Mutating a minibinder against an archaeal AAA domain-containing protein

The target is an AAA domain-containing protein from Archaea, and the sequence used here may be a single domain of it. Its binding site combines a largely hydrophobic stretch of strand with a neighbouring loop and helices that carry aromatic, aliphatic and charged side chains.

Target sequence: MWYYYVFAKLAEAPTLARSYTETEGKKLKYRTVYIKLEKYVNDFLVGNTENRLIVLPGLRGVGKTTVIFQIYEYLLHQKKVAQDRILYFSTDELKAYLDGRIVDAINIFIQEVHRTSLVNLDREVFILIDEAHFDKEWAQAAKIVFDQTKKAFLIVTRSLALNLELSMDVARRAKRGVMFPMNFSEYLL

Starting minibinder, 67 residues: MVELILVKRDHIVVVFDLGNGKLKKIPIPISYKNKNDKLARRQARKLIKKESKAMRRQLYLVVKKFQ

Folding the sequences together gives this model.
């Protein structure tokens, strides 16, 4: 059930975030991208909504999920944002459990948890979406939210690197993971 | 490497990590309502062509996802 799924994600998120942020690279793990996201979160909280939809590209396992949960911990514990205003879900889990779309999860969150619509949303919410590429309509969902409200802050991770990795591996040679040196052949020239 | 993408109303800002804490921000026009907006596409291609070969490939892939 959609309702149960969304409430379960809200309830389990603090424990999940702690497990990601306490088991690996706690202090020295605030990468430059985290510091930037923290700044954008703070801007949003004081009314500067220009940077309220942020896409984090890259291969799975390069620390994007950890960065998302570092932002979650910051929101919950430092900025004291209410737990029911911070939604985290993994899109592959959403697809597997409900065959659901990102837009559906967001609508249930706004309608059932906050009893409103996107256009009438009058309090800040934070929506952290992992592995969005499992929903082919992820960009449309994010754009709908961006267009309908300035009260929602979205961070979306997705693997752009899968297409980059496949393209570069086929064209040059087999490589594993994100091709930070996607110009590896050019480097040797 | 693309660090993050800031999505705006009529453009995106692609943020590259250049190393040593240095970032490069490249605003690229995107027409979300009209995928056939030739002016926005031309402007985006012109901006992308000014960048290094490695960055151009990443920029084209990023822009494709928003068109």
């Amino acid at each position: 059930m959609w309702y149960y799924y969304v409430f379960a994600k809200l309830a389990e998120a603090p424990t999940l975030a702690r497990s990601y942020t306490e088991t690996e690279g706690k202090k020295l793990k605030y990468r430059t991208v985290y510091i930037k996201l923290e700044k954008y979160v703070n801007d949003f909280l004081v009314g500067n909504t220009e940077n309220r939809l942020i896409v984090l590209p890259g291969l799975r396992g390069v620390g994007k999920t950890t960065v998302i949960f570092q932002i979650y911990e910051y929101l919950l514990h430092q900025k004291k944002v209410a737990q029911d205003r911070i939604l985290y879900f993994s899109t592959d889990e959403l697809k597997a459990y409900l065959d659901g779309r990102i837009v559906d999860a967001i609508n249930i969150f706004i309608q059932e948890v906050h009893r409103t619509s996107l256009v009438n949303l009058d309090r800040e919410v934070f929506i952290l979406i992992d592995e969005a590429h499992f929903d082919k309509e992820w960009a449309q969902a994010a754009k709908i939210v961006f267009d309908q409200t300035k009260k929602a802050f979205l961070i979306v991770t997705r693997s752009l690197a899968l297409n980059l990795e496949l393209s570069m591996d086929v064209a040059r040679r087999a490589k594993r993971g994100v091709m930070f040196p996607m110009n590896f052949s050019e480097y040797l020239l | 490497m693309v660090e993050l993408i800031l999505v705006k109303r009529d453009h995106i800002v692609v943020v590259f990590d250049l190393g040593n804490g240095k970032l490069k921000k490249i605003p690229i026009p995107i027409s979300y309502k009209n995928k056939n907006d030739k002016l926005a596409r031309r402007q985006a291609r012109k901006l992308i062509k000014k960048e290094s070969k490695a960055m151009r490939r990443q920029l084209y892939l990023v822009v494709k996802k928003f068109q």

In the starting design, the binder's first strand pairs with the target's strand, with backbone hydrogen bonds from binder I5 to target V55 and from binder V7 to target L53. The binder's third strand lies against a target helix at T32 and K36, and its second helix reaches target R158 and L164.

Nothing here has been measured: the structures and all effects on binding are a model's predictions. Each trial mutates the template, meaning the best design so far, and is judged against it.

Trial 1. What does L6R, in the binder's first strand, do?

Prediction: The modelled interface deteriorates. Binder L6 rests against target Y40, N51 and I54, and the arginine variant cannot be placed reliably on the target. A long, charged side chain probably suits this largely nonpolar patch less well than leucine. The starting design remains the template.

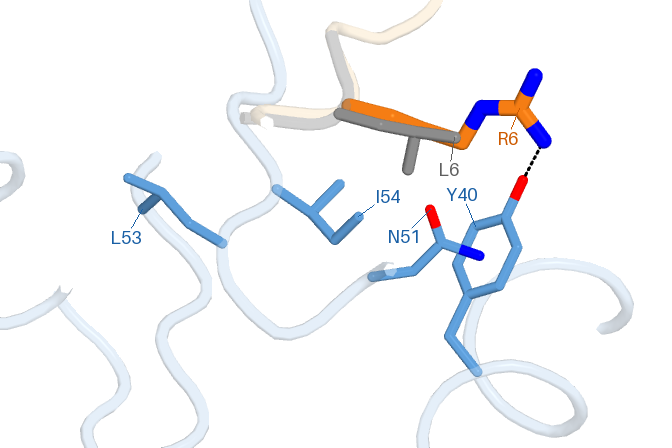
L6R beside target Y40, N51, L53 and I54, with the old side chain in gray, the new one in orange and target residues in blue. Dashes in these pictures mark polar contacts in a single prediction; the discussion ignores those that don't recur across predictions.

Trial 2. How does K25A, in the binder's third strand, fare?

Prediction: The modelled interface deteriorates sharply, so K25 stays. Binder K25 sits near target K36, and removing one of these like charges might seem helpful, yet the alanine variant has no dependable placement. The contacts do not explain this result.

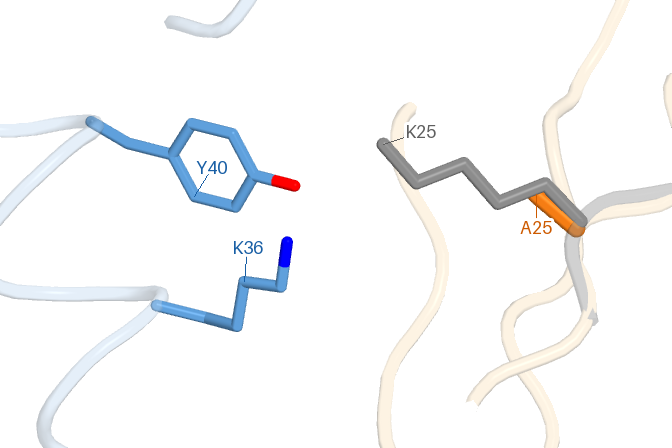
K25A overlaid on the template's pose, with target K36 and Y40.

Trial 3. What follows from L23E, also in the third strand?

Prediction: The modelled interface improves, and L23E enters the template. The leucine lay against target T32 and K36, whereas the glutamate forms a salt bridge with K36. The binder shifts, so that its E3 also meets and bridges to that lysine, while its K25 is no longer close to it. A better match of charges around target K36 is the likely reason for the gain.

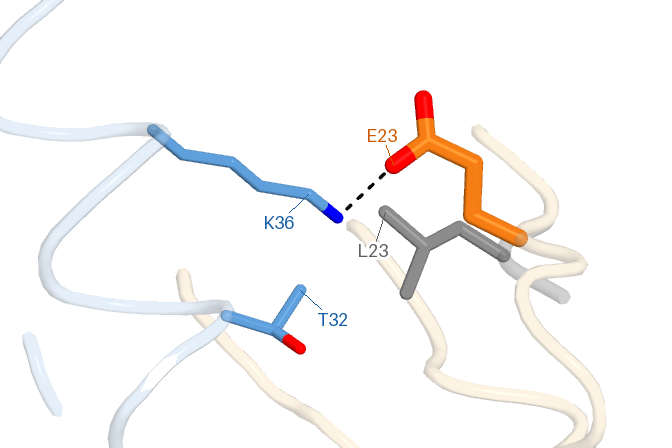
L23E with target T32 and K36.

Trial 4. What is the effect of N36Y, in a binder loop?

Prediction: The modelled interface is essentially unchanged. Neither asparagine nor tyrosine keeps a lasting contact with the target, so the aromatic ring appears to have nothing to engage. The mutation is not taken up.

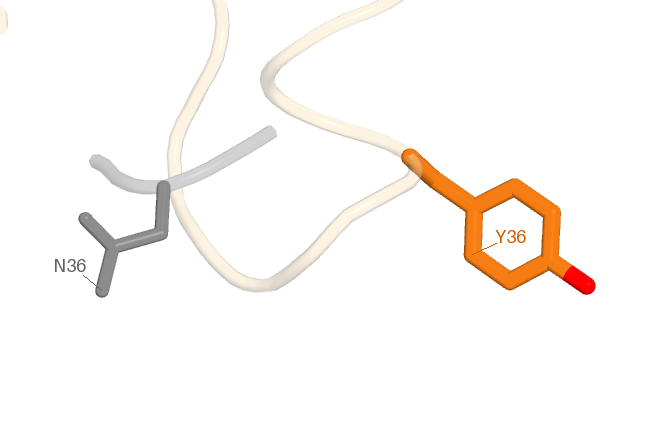
N36Y with the template overlaid on the new pose and no target residue near enough to draw.

Trial 5. What happens when L4P and L6K in the first strand join L61M in the second helix?

Prediction: Together they make the modelled interface deteriorate greatly, and none is kept. In the template, binder L4 touches target K36, Y40 and I54, binder L6 touches target Y40, N51 and I54, and binder L61 touches target L162 and E165. The variant's position is uncertain. Proline tends to disrupt strands and lysine brings charge to a nonpolar patch, but the blame cannot be assigned to any one mutation.

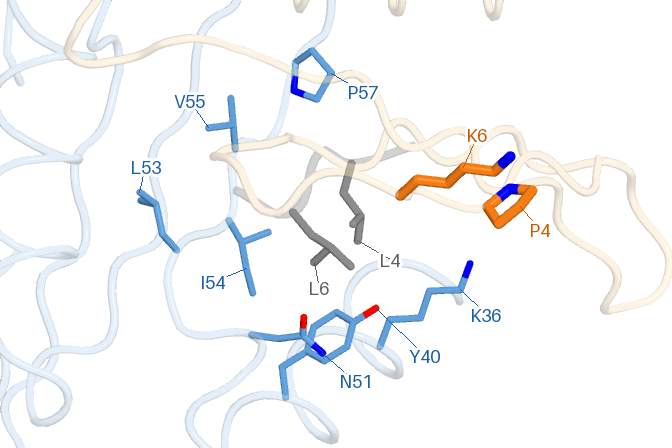
L4P and L6K overlaid on the template's pose, with target residues including K36, Y40, N51 and I54.

Trial 6. How do I5S and L6E in the first strand fare with R9I in the following loop?

Prediction: The modelled interface deteriorates severely, and the template stands. Before the change, binder I5 lies on target V55, binder L6 covers the patch around target Y40, and binder R9 has a backbone hydrogen bond with target K143 while sitting near the like-charged target R52. No trustworthy arrangement emerges afterwards. Losing nonpolar strand contacts is a plausible cause, though the mutations are not separated.

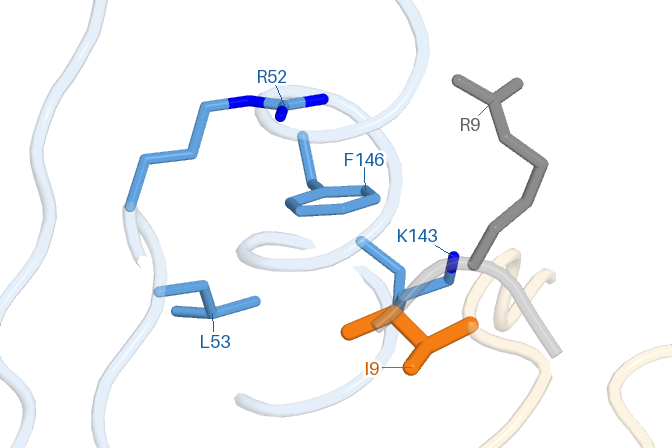
R9I overlaid on the template's pose, with target R52, L53, K143 and F146.

Trial 7. What does L61R do in the binder's second helix?

Prediction: It leaves the modelled interface about level, and L61 stays. The leucine leans on target L162 and E165, while the arginine only grazes target N183. The binder shifts and its K8 gains contact with target E50. The leucine's packing seems dispensable, or is offset by the rearrangement.

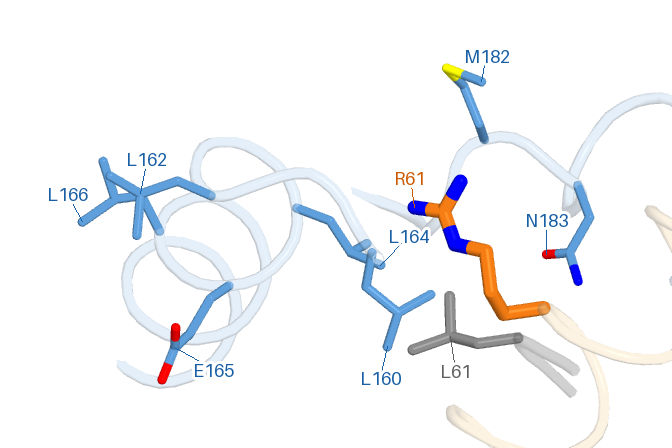
L61R among target residues including L162, L164, E165 and N183.

Trial 8. What comes of I5N, in the first strand?

Prediction: The modelled interface deteriorates markedly, and the mutation is dropped. Binder I5 meets target V55 through both backbone and side chain, but with asparagine the model cannot settle where the binder sits. Asparagine could make the same backbone hydrogen bond, so the loss probably reflects its polarity and weaker preference for strands.

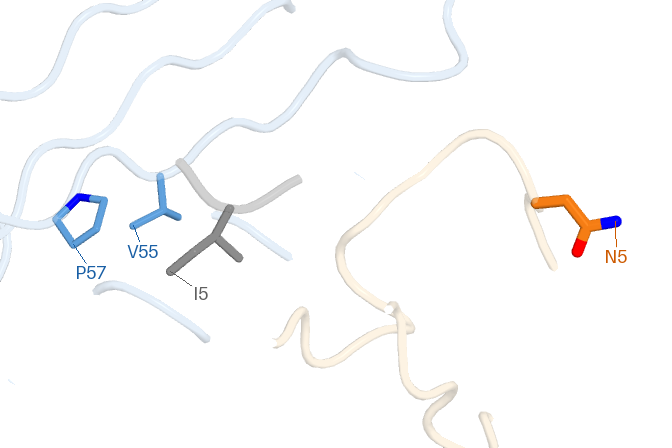
I5N overlaid on the template's pose, with target V55 and P57.

Trial 9. How does the design respond to E3A, earlier in that strand?

Prediction: The modelled interface holds roughly steady, and the template keeps E3. The glutamate lies against target V33 and K36 and forms a salt bridge with the latter, whereas alanine merely brushes target V33, L56 and P57. The binder also moves, taking its R9 away from target R52. The lost bridge may matter little because binder E23 already pairs with target K36.

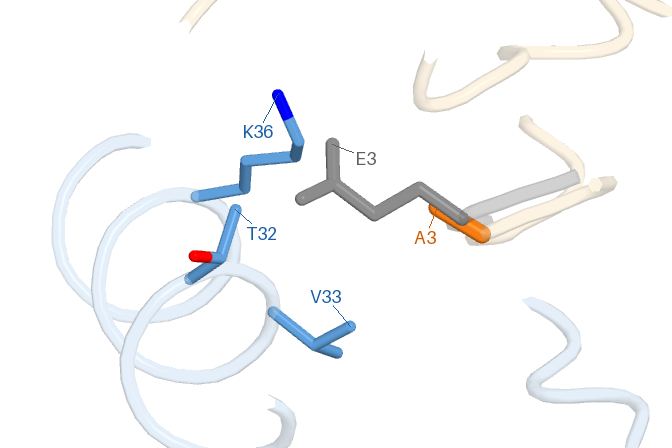
E3A with target T32, V33 and K36.

Trial 10. What about I5H in the first strand?

Prediction: With histidine, the modelled interface deteriorates steeply, so I5 is retained. The template's strand pairing and packing at target V55 give way to a complex that cannot be modelled with confidence. Histidine has ample bulk, which suggests that size is not enough here and that a flat, polar ring is a poor stand-in for a branched hydrocarbon.

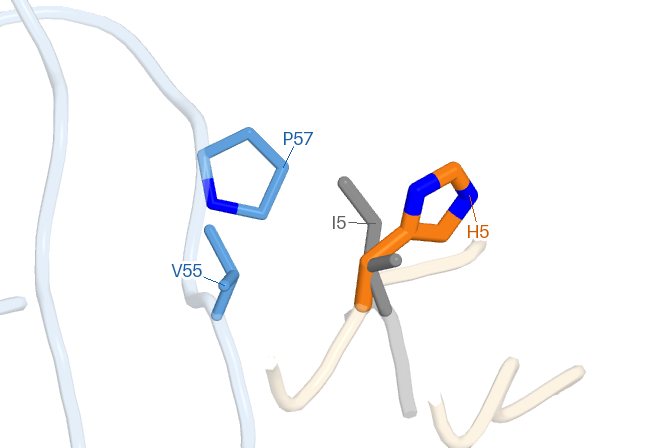
I5H overlaid on the template's pose, with target V55 and P57.

Trial 11. What is the effect of K64N, in the second helix?

Prediction: There is little net change in the modelled interface, and K64 stays. The lysine has no persistent target contact, and the asparagine only skims target D169, R173 and N183. As the binder shifts, its K8, E23 and M55 gain contacts with target K143, K36 and P57, respectively, while its V2, I5 and Y32 lose packing against target P57, V55 and K143. These changes appear to cancel.

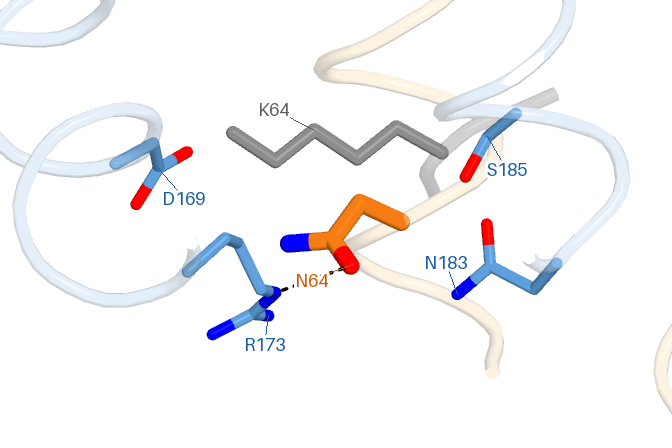
K64N with the template overlaid on the new pose, beside target D169, R173, N183 and S185.

Trial 12. How does V7L, in the first strand, fare?

Prediction: The modelled interface comes out much the same, and V7 remains. Leucine preserves valine's backbone hydrogen bond and packing with target L53 and also reaches target V55. Binder L6, however, loses touch with target I54, so the longer side chain may simply trade one nonpolar contact for another.

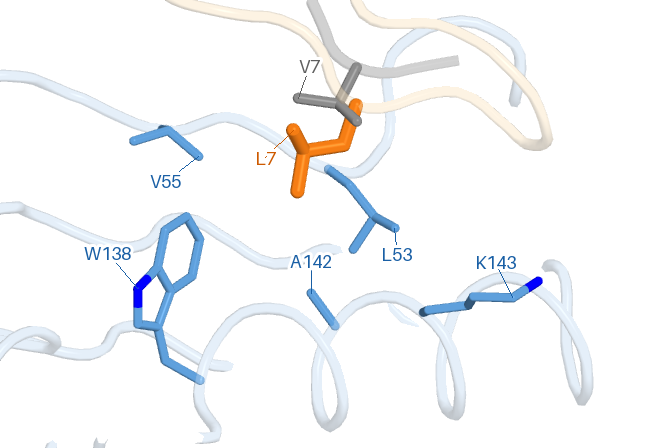
V7L with target L53, V55, W138, A142 and K143.

Trial 13. What do M1S and I5K, both in the first strand, do together?

Prediction: The modelled interface deteriorates heavily, and both are set aside. Binder M1 has no regular partner on the target, whereas binder I5 pairs with target V55. The variant finds no convincing placement. I5K is the likelier cause, given the other polar replacements at that position, but it is not tested alone.

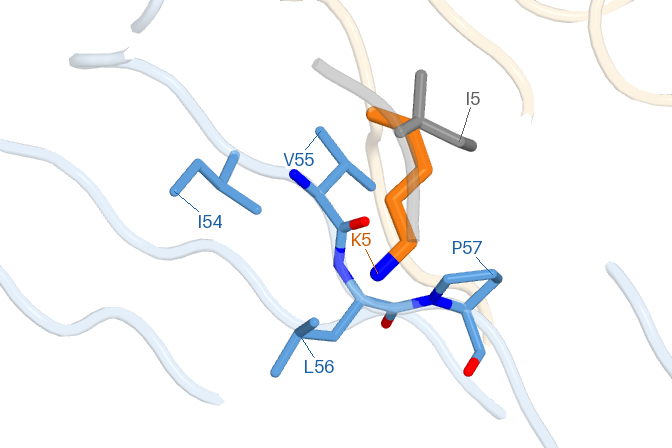
I5K overlaid on the template's pose, with target I54, V55, L56 and P57.

Trial 14. What follows from L6Q in the first strand with K65M in the second helix?

Prediction: The modelled interface improves, and both mutations join the template. In a shifted pose, binder Q6 hydrogen-bonds to target Y40 and still touches target I54, giving up leucine's packing on target Y40 and N51. Binder K65 lay against the like-charged target R158, while methionine nestles against target R158 and L160 with no charge. Relief of that repulsion may help, although this trial cannot divide the credit.

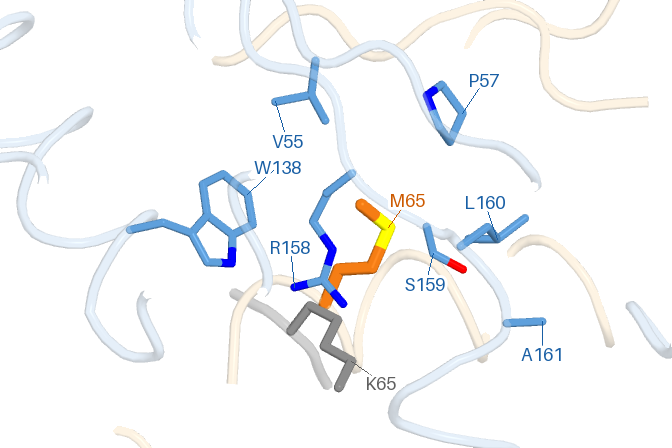
K65M among target residues including W138, R158 and L160.

Trial 15. What happens with I5V in the first strand, R9N in the adjoining loop and K64Y in the second helix?

Prediction: The modelled interface deteriorates by a wide margin, and the template is kept. Binder I5 had paired with target V55 and rested on target V55 and P57, binder R9 had a backbone hydrogen bond with target K143, and binder K64 had no stable contact. The binder moves, and none of the new residues holds on to the target. Valine may be too short at position 5, but the other mutations could also be responsible.

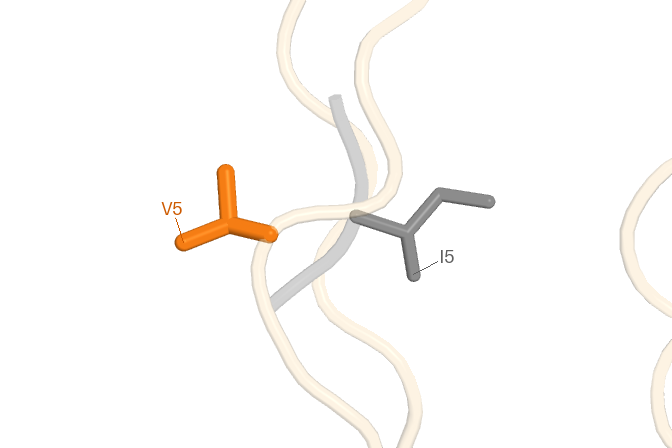
I5V with the template overlaid on the new pose and no target residue near enough to draw.

Trial 16. How do the binder loop mutations I30L, K33L and N36Y fare as a set?

Prediction: With this set the modelled interface improves, and all are carried forward. None of the original residues has a steady target contact, and among the new ones only binder L30 lightly touches target K143. Binder Y32 and F66 actually lose their packing against target K143 and V55, respectively. The contacts do not account for the gain, and N36Y alone made little difference on an earlier template.

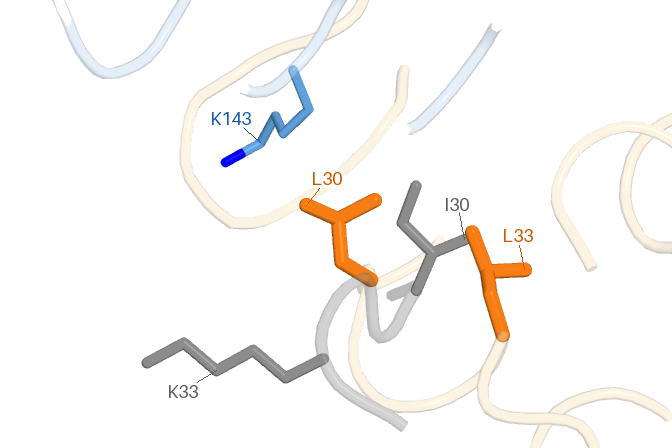
I30L and K33L with target K143.

Trial 17. What does Q6L, which returns leucine to the first strand, do?

Prediction: The modelled interface improves, and L6 is back in the template. Glutamine's hydrogen bond to target Y40 is replaced by packing against target Y40 and N51, while contact with target I54 persists. Nonpolar coverage seems to be worth more here than the hydrogen bond. This also suggests that K65M drove the gain in trial 14, although the binder's loop has changed since then.

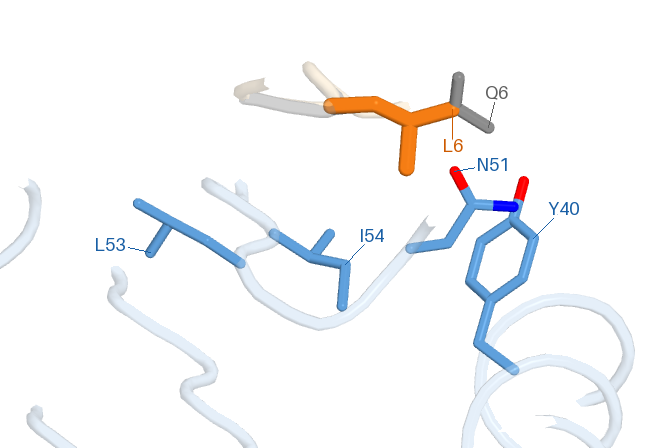
Q6L with the previous template overlaid on the new pose, beside target Y40, N51, L53 and I54.

Trial 18. What comes of V7I in the first strand with S52D in a binder loop?

Prediction: The modelled interface deteriorates, and neither is adopted. Isoleucine keeps valine's backbone bond and packing with target L53 and adds target V55, while binder position 52 has no lasting contact before or after. Binder L30, M65 and F66 even gain contacts with target K143, W138 and A139, respectively. These additions leave the decline unexplained, and either mutation could be its source.

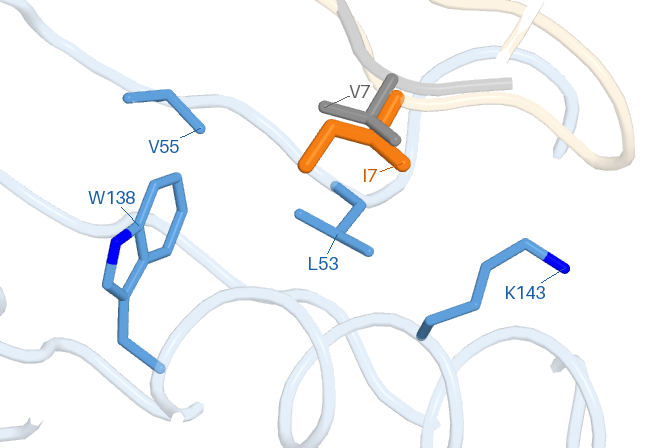
V7I with target L53, V55, W138 and K143.

The best design overall is the template from trial 17. It differs from the start by L23E, I30L, K33L, N36Y and K65M, and its modelled interface is greatly improved and confidently predicted.

Final sequence: MVELILVKRDHIVVVFDLGNGKEKKIPIPLSYLNKYDKLARRQARKLIKKESKAMRRQLYLVVKMFQ

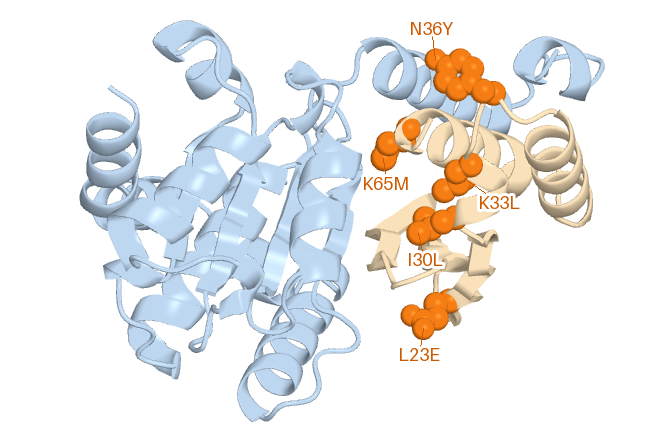
The whole final complex, with the target in pale blue, the binder in pale orange and the side chains that differ from the start as orange spheres.

The predictions favor a binder whose first strand pairs with target L53 and V55 and covers the surrounding surface with nonpolar side chains. Isoleucine is preferred at binder position 5, where every variant carrying a replacement does far worse. Leucine is preferred at binder position 6, which joins binder L4 against target Y40 and I54. Binder position 7 accepts valine or leucine, and binder V2 rests on target P57.

Around that strand, the predictions favor glutamate at binder position 23, facing target K36, and probably an uncharged side chain such as methionine at position 65, against target R158 and W138. In the final model, binder F66 also touches target W138, and binder K8 and R9 hydrogen-bond to target N51 and K143. Binder L30, L33 and Y36 are favored as a group, and binder K25 over alanine, for reasons the contacts do not reveal. Binder positions 3, 61 and 64 tolerate the single mutations tried. The predictions argue against polar or charged side chains at binder positions 5 and 6 and, less directly, against proline within the pairing strand.